The target was the translation repressor RelE from Gallibacterium anatis, possibly a single domain of the protein.

Target sequence: MAKFNLNAKNSFKRDAKKNLDLFFTAEWLEVINCLVNRISMPDKYCDHQLKGKLKVFRKCHVRPDLLLVYSVNEKLKQIELIRLASHSDLF

Its site was a largely helical surface, and the binder was a 117-residue nanobody, numbered sequentially rather than by an antibody scheme.

Starting sequence: QVQLVESGGGLVQAGDSLRLSCAASGRDIGDSLMGWFRQAPGKERERVASIQRDSGSTDYADSVKGRFTISRDNAKRTLYLQMNTLKPEDTAVYYCAAQIGWVMVYWGQGTQVTVSS

Structure prediction before any mutation:
């Protein structure tokens, strides 16, 4: 199967500036590898679909206090990185 | 492929300064995150500083804030670490790293910095 492409929205890029310590960690690399290869994440990342109007989005815990919000476009084979923030900053 | 080569390490006295360089070669690294890491004998590798290519945003480990400065020269494809007010605790092998496309990580081979008291 072909790997999915990653696209970072400007909102994610702004959030990433506040979290530059993350992107070389084993946790980040494991999450991203699962996303681009469409593999189920380990349970510790608590990956799930959001509810209601947000059901096109998913979230997972890259750290206990740090959430990645993303979406998957199966037709275009793309993963969109939307937000990277604490629960309180998102909601 | 991307290759990263560090230079500028050496033996210095506490209080001295050093400037490390990391030359990147190979494919264009585009919108990338770069960083400096260090590993002392018997310890885990730790992040020292990071810089995002497009924005120039930087982040530092608390242990080096105010003493170290990460910077880059995009024309020369070179990352720098200016290390001022060096302490014996800064003794380590220093590594350059680049992350491309949020996924691919490349590491340099490292350069030794030794700070004697």
């Amino acid at each position: 199967m072909a790997k999915f492409n990653l696209n970072a929205k400007n909102s994610f890029k702004r959030d990433a500036k506040k979290n530059l310590d993350l992107f070389f960690t084993a946790e980040w690399l494991e999450v991203i590898n699962c996303l681009v290869n469409r593999i189920s994440m380990p349970d510790k990342y608590c990956d799930h679909q959001l509810k209601g109007k947000l059901k096109v989005f998913r979230k997972c815990h890259v750290r206990p206090d740090l959430l990645l919000v993303y979406s998957v476009n199966e037709k275009l084979k793309q993963i969109e990185l939307i937000r990277l923030a604490s629960h309180s900053d998102l909601f | 492929q991307v290759q990263l080569v560090e230079s500028g390490g050496g033996l210095v006295q506490a209080g001295d300064s050093l400037r490390l360089s990391c030359a990147a070669s190979g494919r264009d690294i585009g919108d990338s995150l770069m960083g400096w890491f260090r590993q002392a004998p018997g310890k885990e590798r730790e992040r020292v500083a990071s810089i995002q290519r497009d924005s120039g945003s930087t982040d530092y480990a608390d242990s080096v804030k105010g003493r170290f400065t990460i910077s880059r020269d995009n024309a020369k494809r070179t990352l720098y670490l200016q290390m001022n007010t060096l302490k014996p605790e800064d003794t380590a092998v220093y590594y350059c790293a680049a992350q491309i496309g949020w996924v691919m990580v490349y590491w340099g081979q490292g350069t030794q910095v030794t700070v004697s008291s």

The target site comprised helical residues F12, K13, A16, K17, W28, L29, I32, N33 and V36, loop residues L20, D21, F23 and F24, and strand residues L6, A8 and L81. All structures and outcomes came from computational prediction, not from an assay. Each mutant carried a swap in the parent, the best design at that point. The first parent had no reliably modelled binding position.

A97->Y enlarged a CDR3 alanine with no assignable contacts. When introduced into this binder, it was predicted to impair binding. The mutant also lacked a dependable pose, leaving the cause unclear.

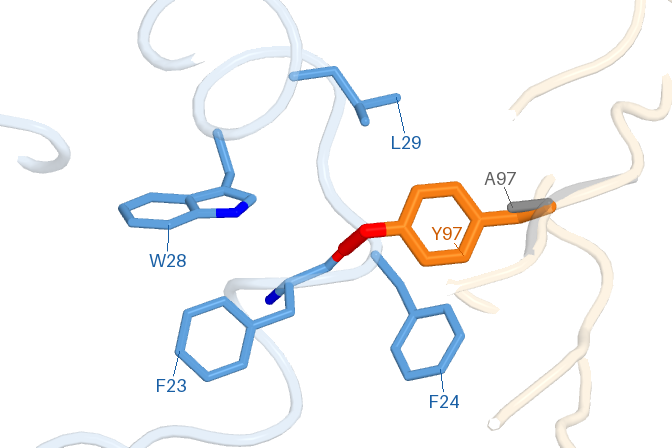
A97->Y near target F23, F24, W28 and L29, with the old binder overlaid on the new pose (old side chain gray, new orange, target blue). These views use one predicted model apiece and draw its polar contacts as dashes; the discussion ignores those that don't recur across predictions.

D59->K reversed a CDR2 charge whose partners were unknown. The model expected binding to fall. Placement remained uncertain, so no charge pairing could be blamed.

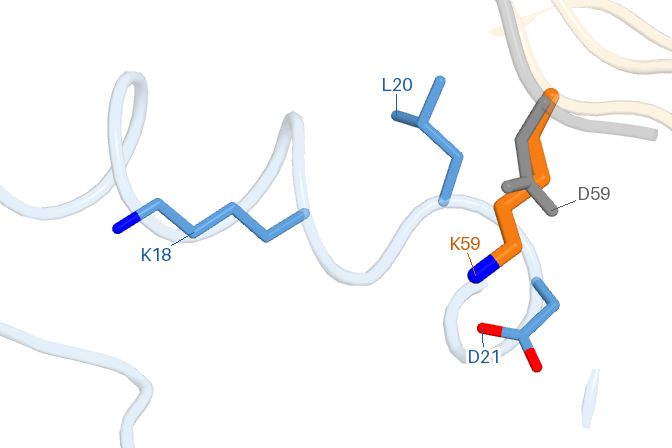
D59->K near target K18, L20 and D21.

D31->I made a CDR1 aspartate, also without defined contacts, hydrophobic. This form was predicted to perform worse than the parent. No credible complex emerged to explain why.

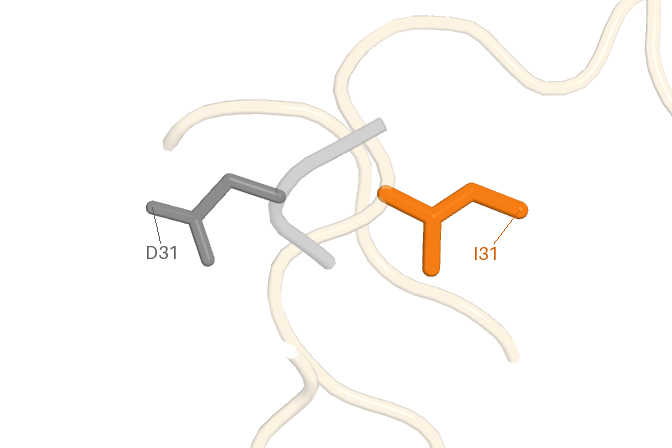
D31->I, with the old binder overlaid on the new pose and no target residue close enough to draw.

V103->K put a charge in place of a CDR3 valine with no established partners. The computed hold on the target was looser. The lysine's surroundings were likewise unresolved.

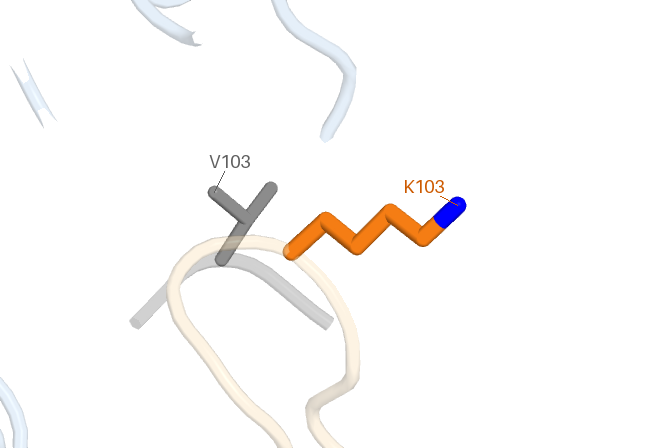
V103->K, with the old binder overlaid on the new pose and no target residue within drawing range.

S50->E replaced a CDR2 serine, its contacts undetermined, with a longer, acidic residue. The mutant was modelled as roughly equivalent to the parent. It remained without a trustworthy pose and was not kept.

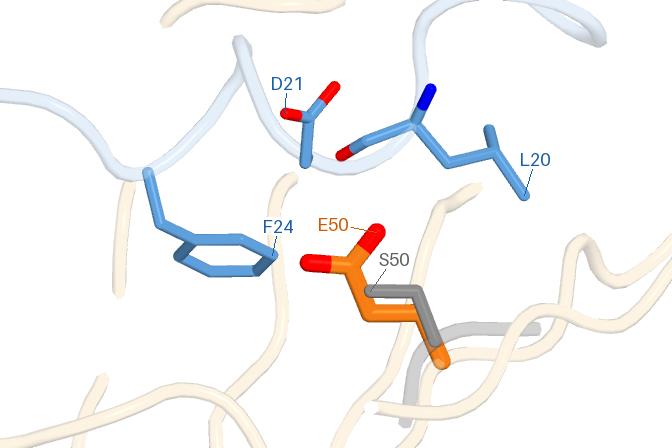
S50->E near target L20, D21 and F24.

Q99->W installed a large aromatic ring at a CDR3 glutamine with no assignable contacts. The swap was predicted to weaken binding. The complex was still too uncertain to suggest a reason.

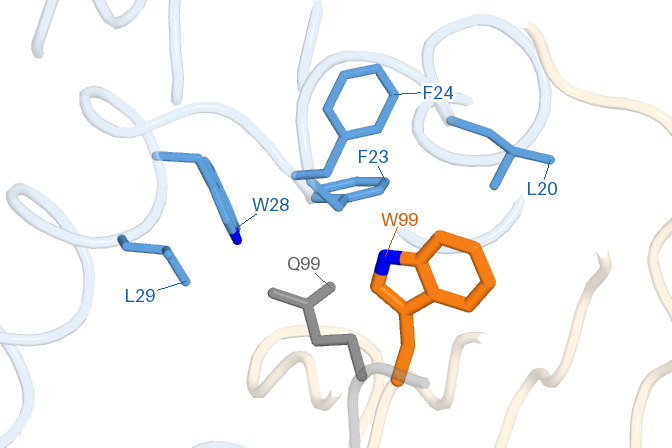
Q99->W near target L20, F23, F24, W28 and L29.

Q99->N shortened the same glutamine by a methylene group. The model expected binding to rise sharply, and this mutant became the parent. A defined pose appeared, with N99 hydrogen-bonding to the backbone of target F23 and resting against F24. The shorter amide probably reached that backbone within a space that suited neither glutamine nor tryptophan.

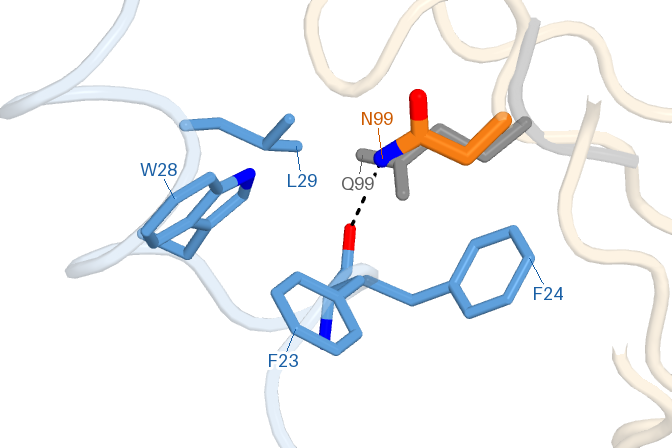
Q99->N near target F23, F24, W28 and L29.

D59->E lengthened the CDR2 aspartate, which now lay against target L20. This form performed worse than the parent in the prediction. E59 still touched L20 but came close to the like charge of target D21. Binder W102 gained contact with target L6, while binder V103 lost target V36. Repulsion may have contributed, although lysine had also fared poorly here in the earlier parent, so charge alone was an incomplete explanation.

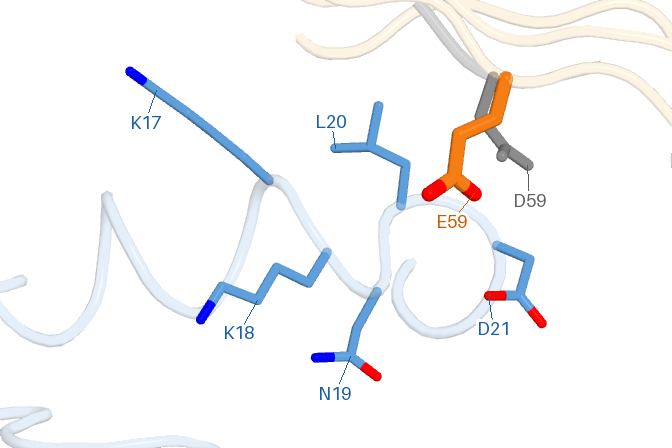
D59->E near target K17, K18, N19, L20 and D21.

L33->W enlarged a CDR1 leucine nestled against target L20, F23 and F24. The computed hold became much looser. The model could no longer place the binder reliably, suggesting that the indole ring was too bulky for this hydrophobic cluster.

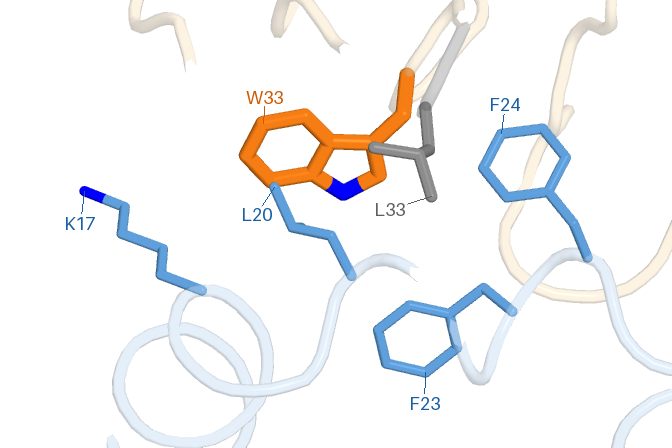
L33->W near target K17, L20, F23 and F24.

G35->P replaced a CDR1 glycine that only grazed target F24. The mutant was modelled as a severely compromised binder. Both P35 and binder W107 packed against F24, but binder V103 lost target V36. Proline restricts the backbone and lacks an amide hydrogen, so it may have disturbed the nanobody's strand at a cost the added packing could not repay.

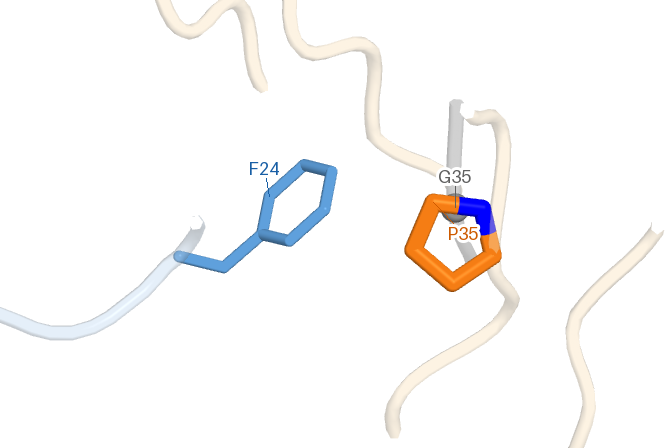
G35->P near target F24.

G101->N added an amide side chain to a CDR3 glycine in marginal contact with target L6. It was predicted to impair binding. N101 also just brushed L6, so the contacts did not explain the decline. The loop may have needed glycine's conformational freedom.

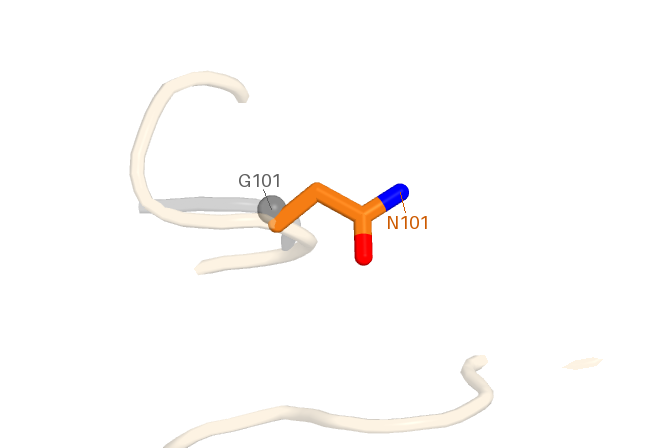
G101->N, with no target residue close enough to draw.

S55->F placed an aromatic ring at a CDR2 serine that lightly touched target K17. The model expected binding to fall. F55 lay more fully against K17, but binder V103 lost target V36. The ring may have shifted the binder, trading hydrophobic packing for contact with a flexible lysine.

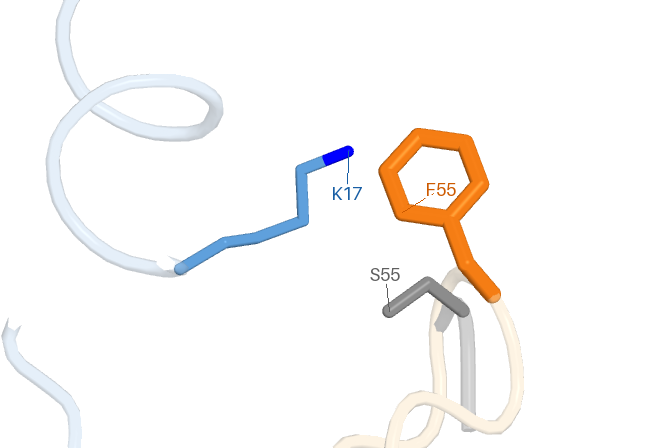
S55->F near target K17.

G101->D put an acid at the glycine bordering target L6. This form was predicted to perform far worse than the parent, and no dependable pose remained. As with asparagine, the side chain may have constrained the loop, with a further penalty for charge near a hydrophobic surface.

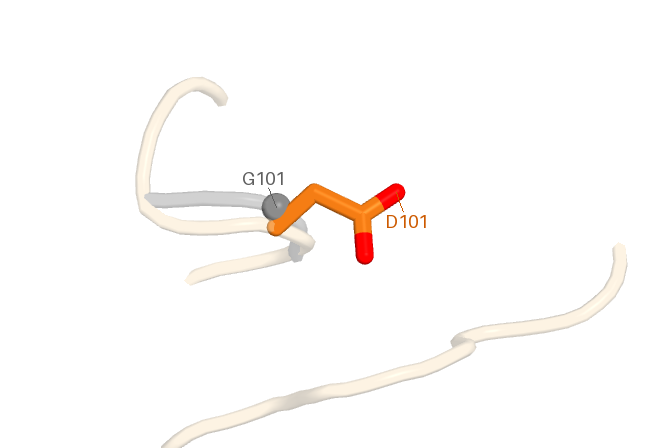
G101->D, with no target residue within drawing range.

L33->V trimmed the leucine that contacted target L20, F23 and F24. The computed hold became much tighter, and this mutant became the parent, retaining N99. V33 kept L20 and F23 but gave up F24. In CDR2, S50 now packed against target L20 and hydrogen-bonded to its backbone, and Q52 bonded to the backbone of target K13. The smaller side chain probably let CDR2 settle closer, consistent with the poor result for tryptophan.

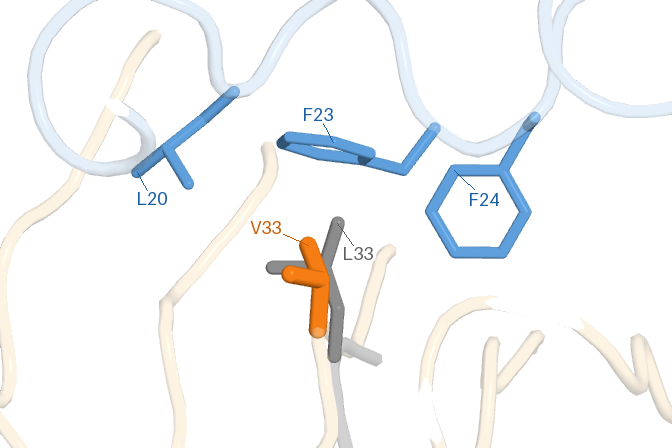
L33->V near target L20, F23 and F24.

V105->L extended a CDR3 valine that rested on target F24 and L29. The mutant was modelled as about equivalent to the parent and was not kept. L105 had the same partners, and binder V33 gained F24. However, binder S50 lost its hydrogen bond to target L20, and binder Q52 and N99 lost packing against L20 and F24, respectively. These changes may have offset one another.

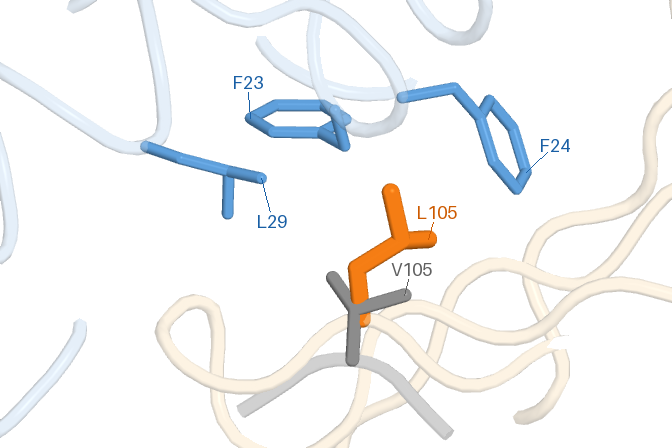
V105->L near target F23, F24 and L29.

S50->R replaced the serine that packed against target L20 and bonded to its backbone. It was predicted to impair binding severely. R50 contacted target L20, D21 and F24, but lacked that hydrogen bond and formed no salt bridge with D21. Binder V33 gained F24, while binder S55 lost target K17. Arginine probably disrupted a close fit; the earlier, neutral glutamate swap had been made before any such fit was evident.

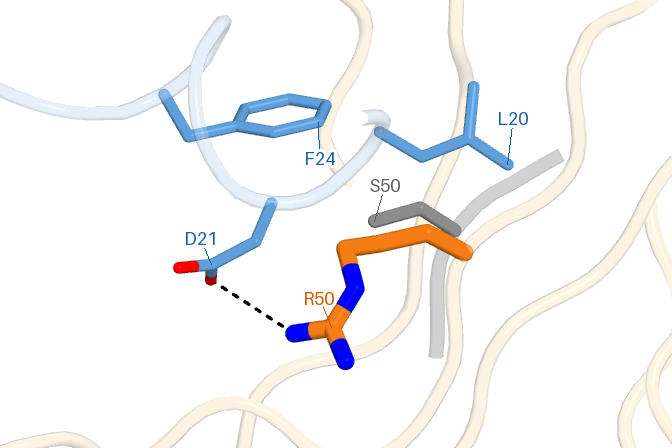
S50->R near target L20, D21 and F24.

The best design overall carried Q99->N and L33->V. It had a confidently modelled interface and was predicted to bind far better than the start.

Final sequence: QVQLVESGGGLVQAGDSLRLSCAASGRDIGDSVMGWFRQAPGKERERVASIQRDSGSTDYADSVKGRFTISRDNAKRTLYLQMNTLKPEDTAVYYCAANIGWVMVYWGQGTQVTVSS

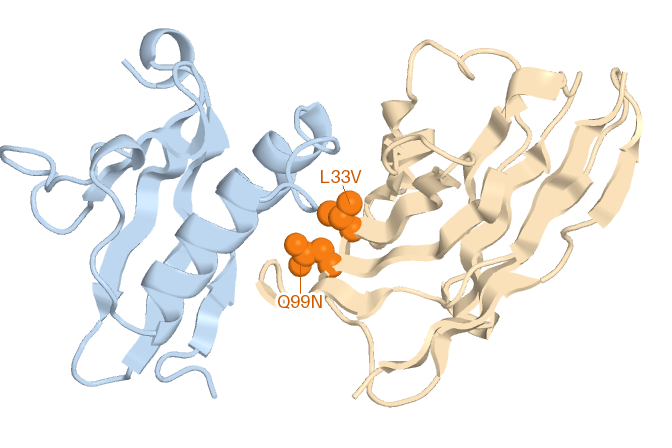
The final complex, with the target pale blue, the binder pale orange and the side chains that differ from the start as orange spheres.

The predictions favored a binder that covered the target's hydrophobic surface and hydrogen-bonded to its exposed backbone. The large aromatic W102 of the binder lay against target L6, A8, F12, A16, F23 and L81 and made a backbone hydrogen bond with W28. Aliphatic binder residues flanked it, with V103 on target I32 and V36, and V105, where leucine was tolerated, on F24 and L29. Binder F37 and A97 also covered target F24. At the polar edge, binder D31 formed a salt bridge with target K13, S55 and S57 met K17, and R47 met D21. Several of these positions were never varied, so their roles rested on the model alone.

The clearest predicted preferences were for a short amide at binder position 99 and a small hydrophobic residue at 33. These accompanied hydrogen bonds from binder N99, S50 and Q52 to the backbones of target F23, L20 and K13, respectively. The predictions also favored keeping binder G35, G101 and D59, and avoiding bulky side chains at 33, 50, 55, 97 and 99. Added contact at the swapped residue was a poor guide, as it often came with losses elsewhere in the interface.